The starting design was a 66-residue helical minibinder, set against a 4-vinyl reductase (4VR) domain-containing protein from Polyangia. Every structure and effect described here came from a computational model, so each is a likely prediction that no measurement has confirmed.

Target sequence: MSKLDGQYSGAALHSFIRGLERSQTLIDRILEAHDLDGIDEDAWYPLETARSIFMAVGAQVGDVVLHAVGMKIMESAMLPPEIKDPKGALAGLNTAYRMNVRGSEIGYIATTFEDEHSAVIRYATPLFPCALCRGVVQGCFKKFGERALLEHGTDGCMDKGAPLCTFHITW

Starting binder sequence: SIEELLERLKKEILEALERLREKVEAGEDSTEQIAEARALMEKYHKYSDDLDPDIALDFIALAFAN

The predicted pose of the binder on its target:
């Protein structure tokens, strides 16, 4: 994975940290390791710092917890009022990503709806662990009281150096 | 069936979390209970990603209590 050049919003980083709020000890440990006292929601942080924080949390807590944090981020997210179902939430992920990530070659989240109850997502977000991304996608469904099956495609994983993850979603 | 396996694993996870909680509340070494709970949640996650996120977050609260 190449060095990331850009900025990540403090609001988004704070939202991630709030997903761990049940363990202030862990939060304090991670922030101290990055020379931070807290996260300023109005600031912007280097993408490499944000990526380092996401990866450090993942190393401490594992994929199950990262997935749970991803779901909590979506649970707490304030969606535009025109988004009324999981399909709308999935379609909006790239816009939300682009609102919180700045820079050149920052990636994307491309959703293709194959029919009324299935989608394929190409998730090319170089700063996020895969499990966190899977949690956000599942959160889109849970937010509206719906369930989905998410299967990781076989063309590689960002956690293993691939340029993107492919998620196959059916509901 | 996978559904029966997942329900059994969920019950085992909740039981492991209770054992972990007991160790933490007693101020005792909880290393083994942390490892047991983590392994069970990881096993569940291999089959399904629908585990209640509050279960995983409660685990972290207990695992990092000290």
């Amino acid at each position: 994975m190449s060095k990331l050049d850009g900025q990540y919003s403090g609001a988004a980083l704070h939202s991630f940290i709030r997903g761990l709020e049940r363990s202030q000890t862990l939060i304090d440990r991670i922030l101290e390791a990055h020379d931070l006292d807290g996260i300023d929601e109005d600031a912007w942080y280097p993408l490499e710092t944000a990526r380092s924080i996401f990866m450090a949390v993942g190393a401490q807590v594992g994929d199950v917890v990262l997935h749970a944090v991803g779901m909590k981020i979506m649970e707490s997210a304030m969606l535009p009022p025109e988004i009324k179902d999981p399909k709308g939430a999935l379609a909006g992920l790239n816009t939300a990503y682009r609102m919180n990530v700045r820079g050149s070659e920052i990636g994307y989240i491309a959703t293709t709806f194959e029919d009324e109850h299935s989608a394929v997502i190409r998730y090319a977000t170089p700063l996020f662990p895969c499990a966190l991304c899977r949690g956000v996608v599942q959160g889109c469904f849970k937010k509206f009281g719906e369930r989905a099956l998410l299967e990781h495609g076989t063309d590689g994983c960002m956690d293993k150096g691939a340029p993107l993850c492919t998620f196959h979603i059916t509901w | 069936s996978i559904e029966e396996l997942l329900e059994r694993l969920k019950k085992e996870i909740l039981e492991a979390l209770e054992r972990l909680r007991e160790k933490v509340e007693a101020g005792e070494d909880s290393t083994e209970q942390i490892a047991e709970a983590r392994a069970l949640m990881e096993k569940y996650h291999k089959y399904s990603d629908d585990l209640d996120p509050d279960i995983a977050l409660d685990f972290i609260a207990l695992a990092f209590a000290n």

Let's begin with how the binder sat. Its third helix made most of the contacts. Pro53, Ala56, Leu57 and Ile60 lay along a nonpolar stretch of the target formed by Val61, Val64, Val65, Ala68 and Met71. Beside that stretch, the target's Arg22 formed salt bridges with the binder's Asp54 and Asp58 and rested against its Ala61. Asp54 also paired with the target's Lys72, and near the end of the helix, Phe64 met the target's Leu26, Arg29 and Gln60.

The binder's second helix added support through Arg38, Met41 and His45. In the loop that followed, Asp49 hydrogen-bonded to the target's Gln138, and Asp50 formed a salt bridge with the target's Arg147.

## Mutant 1: Ala56→Glu

Ala56→Glu was predicted to weaken binding sharply relative to the start. The alanine, on the third helix, had nestled against the target's Val64 and Val65. Glutamate touched Val64 and Ala68 instead, and the binder's His45 and Phe64 lost contact with the target's His67 and Arg29, respectively. A charge among such nonpolar neighbors probably gave up water with nothing to compensate. The starting sequence remained the working design.

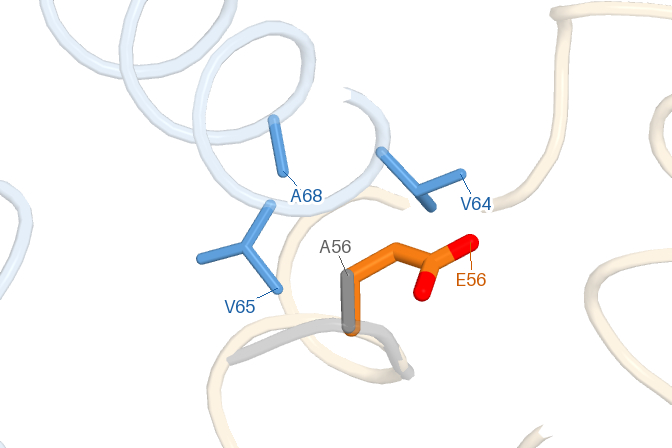
Ala56→Glu beside the target's Val64, Val65 and Ala68, with the old side chain in gray, the new one in orange and target residues in blue. The close-ups each come from a single predicted structure, whose polar contacts are dashed; some don't hold up in repeat predictions, and the text doesn't count them.

## Mutant 2: Asp49→His/Pro53→Ile

Predicted affinity fell steeply with Asp49→His/Pro53→Ile. In the loop, histidine lost the aspartate's hydrogen bond to the target's Gln138 and only grazed the surface. At the head of the third helix, isoleucine kept the proline's contact with the target's Met71 but let go of Ala68. The binder's Asp54 also lost its salt bridge to the target's Lys72. Proline may have helped seat the helix, but either mutation could have caused the fall.

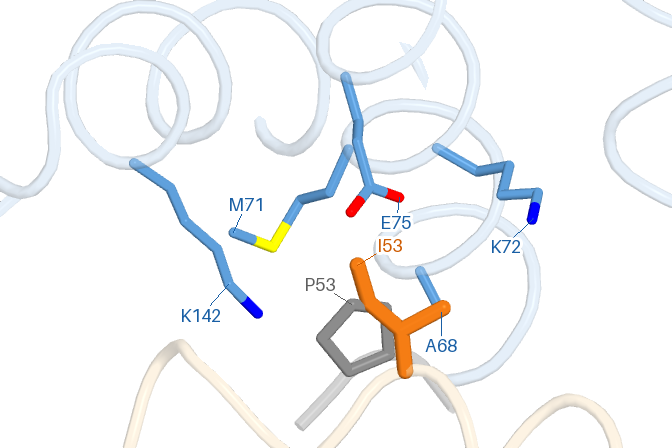
Pro53→Ile among the target's Ala68, Met71, Lys72, Glu75 and Lys142.

## Mutant 3: Asp58→Tyr

With Asp58→Tyr, predicted affinity fell. This third-helix aspartate had formed a salt bridge with the target's Arg22, which the uncharged tyrosine merely brushed. The binder's Asp54 also lost its backbone hydrogen bond with that arginine, and Leu57 no longer lay against it. The acid may therefore have held Arg22 where its neighbors could use it.

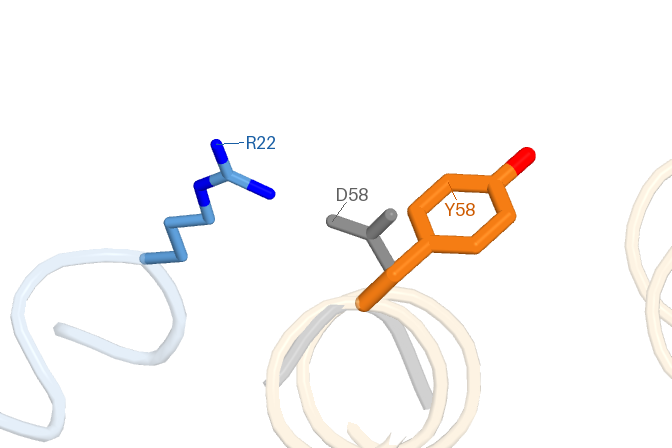
Asp58→Tyr next to the target's Arg22.

## Mutant 4: Asp54→Tyr

One helical turn earlier, Asp54→Tyr was predicted to weaken binding greatly. Tyrosine lay against the target's Arg22 and Lys72 and hydrogen-bonded to its Glu75, but both of the aspartate's salt bridges were gone. Although new contacts also appeared farther along the helix, they apparently could not replace a negative charge between two positive ones.

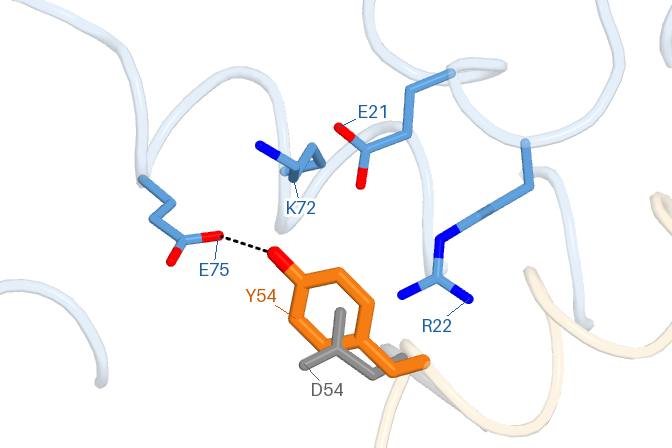
Asp54→Tyr with the target's Glu21, Arg22, Lys72 and Glu75.

## Mutant 5: Ala61→Gly

Ala61→Gly was predicted to strengthen binding, and this mutant became the working design. Alanine had pressed against the target's Arg22, whereas glycine only skimmed the loop holding Arg22 and Ser23. Nearby on the third helix, Ile60 gained contact with the target's Leu20, and Phe64 traded the target's Arg29 for Val61, although Asp54 and Leu57 lost their hold on the target's Lys72. Glycine usually costs a helix some stability, but here removing a methyl group may have let the binder settle more comfortably against the loop.

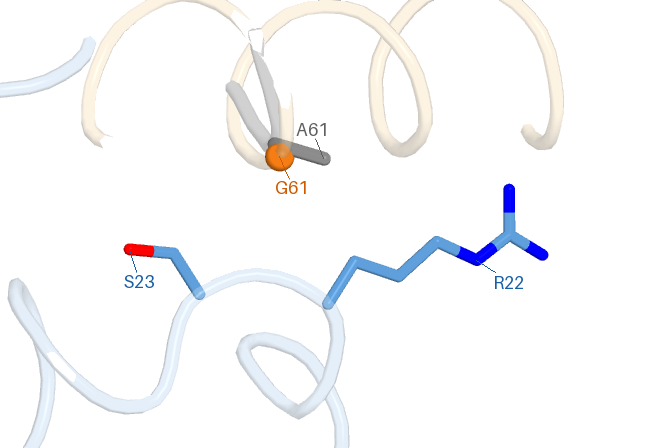
Ala61→Gly facing the target's Arg22 and Ser23.

## Mutant 6: Asp54→Trp

On that new background, Asp54→Trp brought a large fall in predicted affinity. Tryptophan leaned on the target's Arg22 and Lys72 but could not keep the salt bridge to Arg22. The binder's Met41, Ile60 and Phe64 also lost nonpolar contacts, while its Asn66 gained a hydrogen bond to the target's Arg29. As with tyrosine, a ring seemed a poor substitute for the charge.

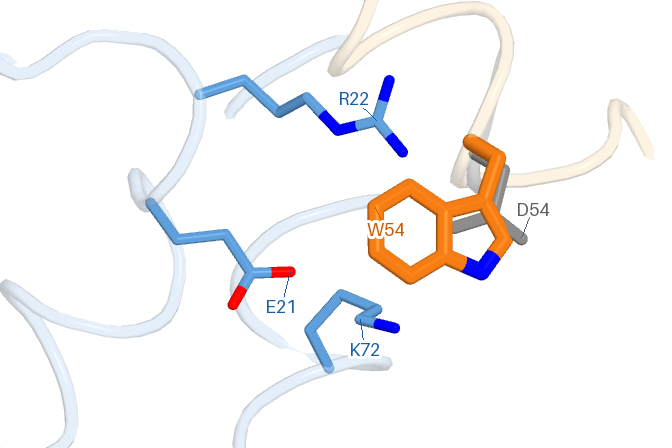
Asp54→Trp near the target's Glu21, Arg22 and Lys72.

## Mutant 7: Asp54→Glu/Ile60→Ala

Predicted affinity rose with Asp54→Glu/Ile60→Ala, and both mutations joined Gly61 in the working design. Glutamate, one carbon longer than aspartate, bridged to the target's Lys72 as well as Arg22, despite coming near the like charge of its Glu75.

Alanine at position 60 gave up the target's Leu20 and Val61 but kept Val65, and both Ala60 and Gly61 now made backbone hydrogen bonds with the target's Ser23. The binder's Leu57 regained Lys72, and its Phe59 picked up Val65 as Ala56 lost it. A longer acid and a flatter helix face plausibly suited the surface, though neither mutation was tested alone.

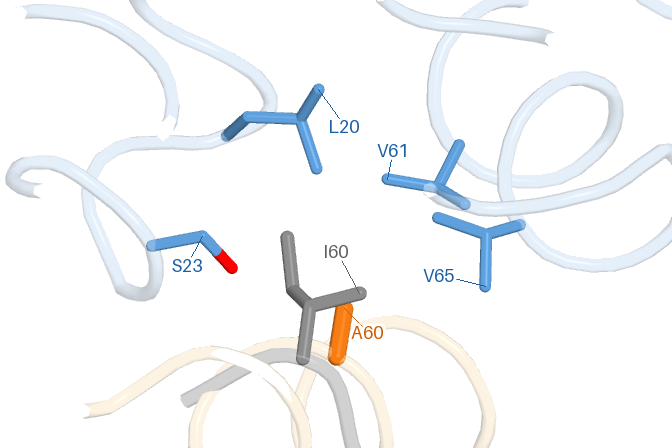
Ile60→Ala amid the target's Leu20, Ser23, Val61 and Val65.

## Mutant 8: Ala65→Lys

Ala65→Lys left predicted affinity about where it was and was not kept. In the binder's tail, alanine had scarcely reached the target's Thr25, while lysine made a backbone hydrogen bond with it. The binder's Asp49 also gained a hydrogen bond to the target's His67. Such bonds compete with water, which may explain why they added so little.

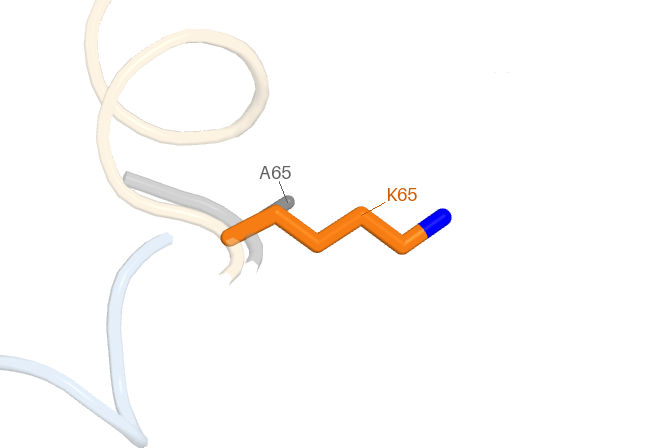
Ala65→Lys, with no target residue near enough to be drawn.

## Mutant 9: Glu54→Trp

Glu54→Trp was predicted to weaken binding severely. The ring still touched the target's Arg22 and Lys72, but both salt bridges and the backbone hydrogen bond to Arg22 disappeared. Because the other contacts held, this mutant gave especially clear grounds to infer that the acid was worth far more than any relief from repulsion by the target's Glu75.

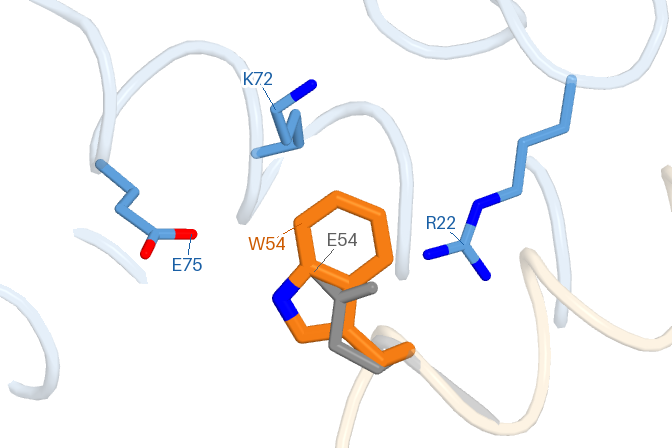
Glu54→Trp beside the target's Arg22, Lys72 and Glu75.

## Mutant 10: Arg38→Gln/Phe59→Tyr

The pair Arg38→Gln/Phe59→Tyr made little difference to predicted binding, and neither mutation was carried forward. On the second helix, the shorter glutamine lost the arginine's hydrogen bond to the backbone of the target's Val61 and found no lasting partner. On the third, tyrosine rested on the target's Val65 as phenylalanine had. Unless the two effects cancelled, that hydrogen bond was dispensable and either ring served.

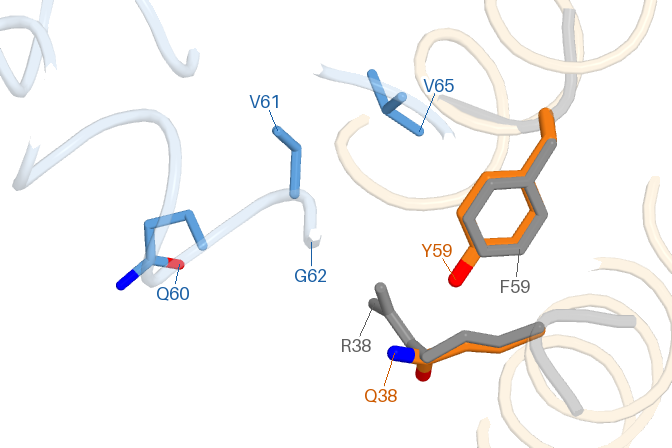
Arg38→Gln/Phe59→Tyr with the target's Gln60, Val61, Gly62 and Val65.

## Mutant 11: Ser30→Pro

Predicted affinity was essentially unchanged by Ser30→Pro, so serine stayed. This position lay in the loop between the binder's first two helices, where neither residue engaged the target. The loop apparently accepted proline's stiffer backbone without disturbing the interface.

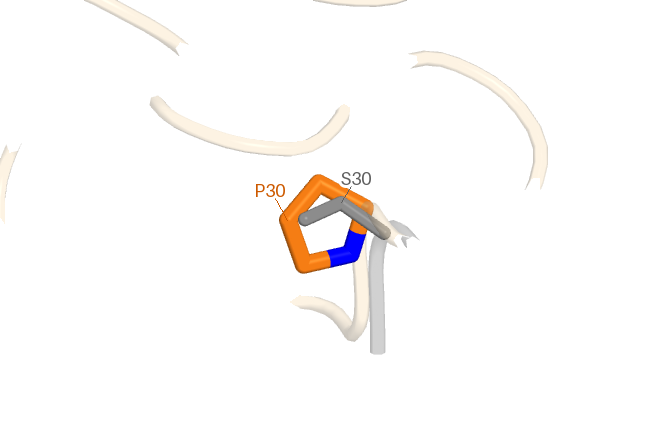
Ser30→Pro, with no target residue within drawing range.

## Mutant 12: Arg38→Lys/Phe64→Ala

Together, Arg38→Lys/Phe64→Ala were predicted to weaken binding. Lysine lost the hydrogen bond to the backbone of the target's Val61. Phenylalanine had spread across the target's Leu26, Gln60 and Val61, whereas alanine met only Ser23. Since the same hydrogen bond had vanished in mutant 10 without evident cost, the missing ring was the likelier cause, although it was not tested separately.

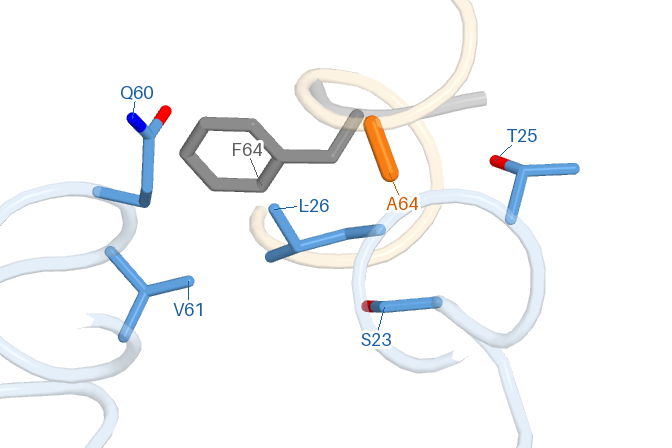
Phe64→Ala among the target's Ser23, Thr25, Leu26, Gln60 and Val61.

## Mutant 13: Asp49→Leu

With Asp49→Leu, predicted affinity held roughly level, and the working design stood. This loop residue gave up its hydrogen bond to the target's Gln138. In exchange, leucine stayed against the target's His67, made a backbone hydrogen bond with it and reached Leu150. The new contacts seemed to offset the one that was lost.

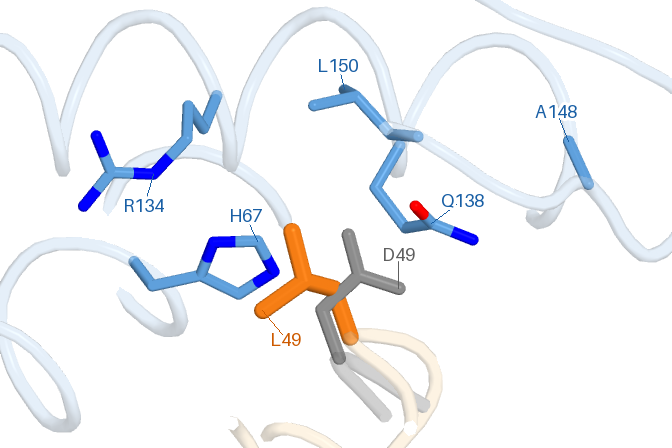
Asp49→Leu near the target's His67, Gln138 and Leu150.

## Mutant 14: Glu54→Phe/Leu57→Ile

A steep fall in predicted affinity followed Glu54→Phe/Leu57→Ile. Phenylalanine lost both salt bridges and hardly reached the target's Lys72. Isoleucine retained the target's Ala68 and Lys72, but neither new residue held Arg22. Given the earlier aromatic mutants at position 54, the lost acid could have accounted for much of this, leaving isoleucine's share uncertain.

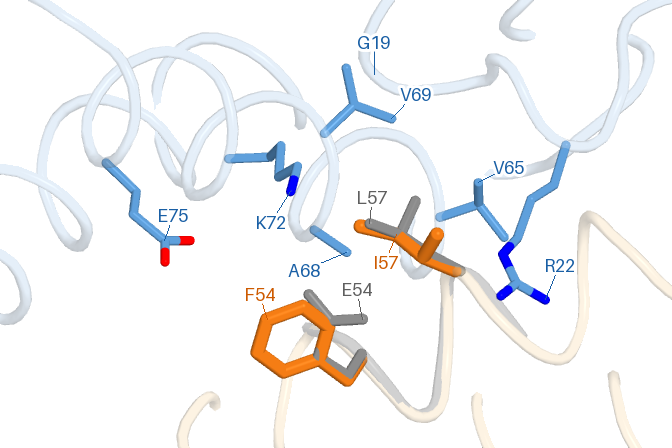
Glu54→Phe/Leu57→Ile with the target's Arg22, Ala68, Lys72 and Glu75.

## Mutant 15: Leu51→Phe/Leu57→Val

Leu51→Phe/Leu57→Val was predicted to weaken binding by a wide margin. In the binder's loop, phenylalanine made fuller contact with the target's Val64 than leucine had. At position 57, however, valine lost the target's Arg22 and Ala68, keeping only Lys72. Valine is shorter than leucine and less at home in a helix, so it may have left this central site underfilled, though the bulkier loop residue could also have contributed.

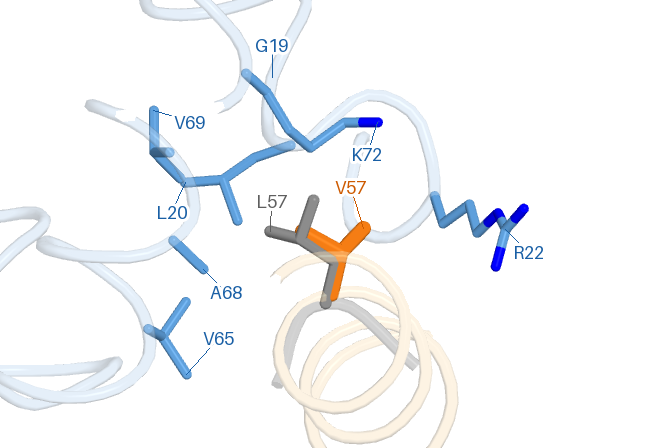
Leu57→Val facing the target's Arg22, Val65, Ala68, Val69 and Lys72.

## Mutant 16: Leu57→Met/Gly61→Gln

Predicted affinity fell with Leu57→Met/Gly61→Gln. Methionine kept the target's Ala68 and Lys72 and exchanged Arg22 for Leu20 and Val69, reasonable partners for a flexible nonpolar chain. Glutamine lay against the target's Arg22 and lost the glycine's backbone hydrogen bond with Ser23. A side chain at position 61 may have held the helix off that loop, but this pair could not separate the two effects.

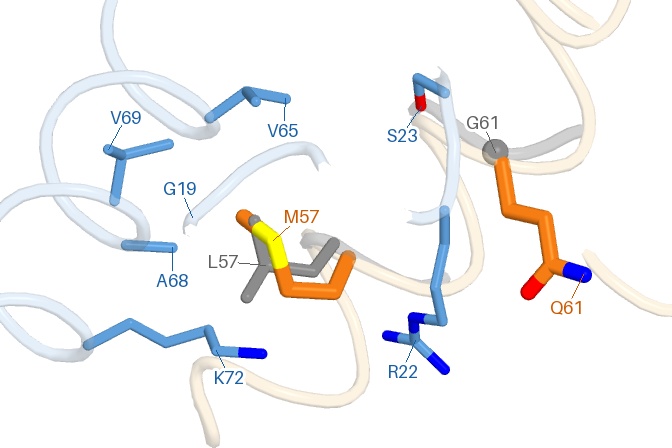
Leu57→Met/Gly61→Gln alongside the target's Arg22, Ser23, Ala68, Val69 and Lys72.

## Mutant 17: His45→Arg/Gly61→Ala

The combination His45→Arg/Gly61→Ala was predicted to weaken binding. On the second helix, arginine preserved the histidine's contacts with the target's Val64 and His67 and added a hydrogen bond to the latter. Alanine, back at position 61, touched the target's Arg22, and the bond to Ser23 was lost. Mutant 5 had favored glycine over alanine on an earlier background, which made the reversal the stronger suspect without clearing the arginine.

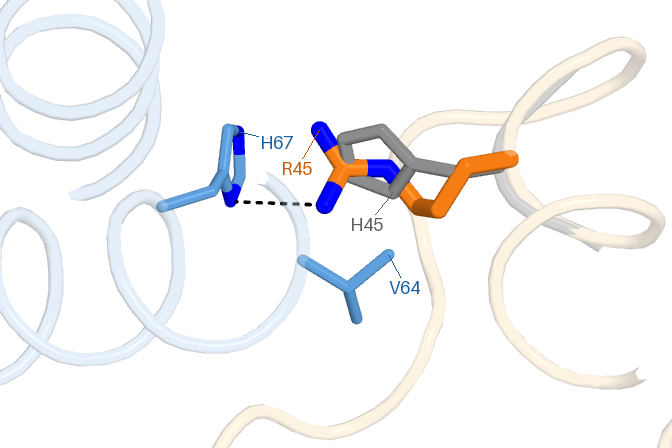
His45→Arg next to the target's Val64 and His67.

## Mutant 18: Gly61→Asp

With Gly61→Asp alone, predicted affinity fell. You might expect an acid to be welcome beside the target's Arg22, but aspartate touched it without forming a salt bridge, and the binder's Glu54 lost its own bridge to that arginine. The backbone hydrogen bond from position 61 to the target's Ser23 vanished too, as it had with glutamine and alanine. Room seemed to matter more here than charge.

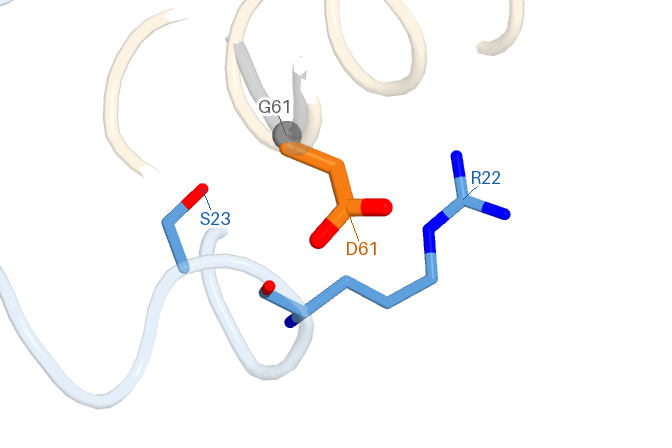
Gly61→Asp beside the target's Arg22 and Ser23.

## Mutant 19: Ala26→Lys

Ala26→Lys had no appreciable effect on predicted binding and was not adopted. The position lay on the binder's first helix, and neither residue made lasting contact with the target, so the added charge presumably had no partner there.

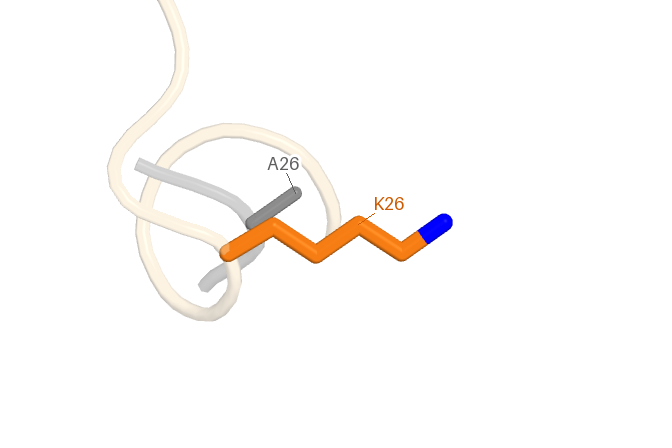
Ala26→Lys, with no target residue close enough to appear.

## The resulting design

The best design overall was mutant 7, which carried Asp54→Glu/Ile60→Ala/Ala61→Gly relative to the start. Its predicted affinity was far higher than the starting design's, and its interface was modelled with confidence.

Final binder sequence: SIEELLERLKKEILEALERLREKVEAGEDSTEQIAEARALMEKYHKYSDDLDPEIALDFAGLAFAN

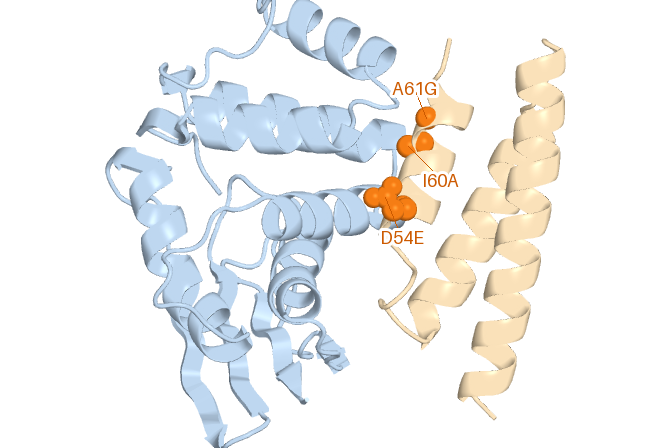
The whole final complex, with the target in pale blue, the binder in pale orange and the side chains changed by Asp54→Glu/Ile60→Ala/Ala61→Gly as orange spheres.

So what did this target want from a binder? The predictions favored a helix that brought acids to the target's Arg22 and Lys72. Glutamate at binder position 54 reached both, and aspartate at 58 reinforced the hold on Arg22. They also favored a flat face toward the target's Ser23, with glycine at 61 and, on the evidence of a paired mutation, alanine at 60.

For nonpolar contact, the predictions supported keeping the binder's Pro53, Leu57 and Phe64, though each was changed only alongside another residue. They were more permissive at positions 38, 49 and 65, accepted either aromatic residue tried at 59, and were indifferent to the mutations at 26 and 30, outside the interface.

The changes to avoid, by these predictions, were an aromatic ring in place of the acid at 54 or 58, a bulky charged residue such as glutamate at 56 against the target's valines, and anything larger than glycine at 61.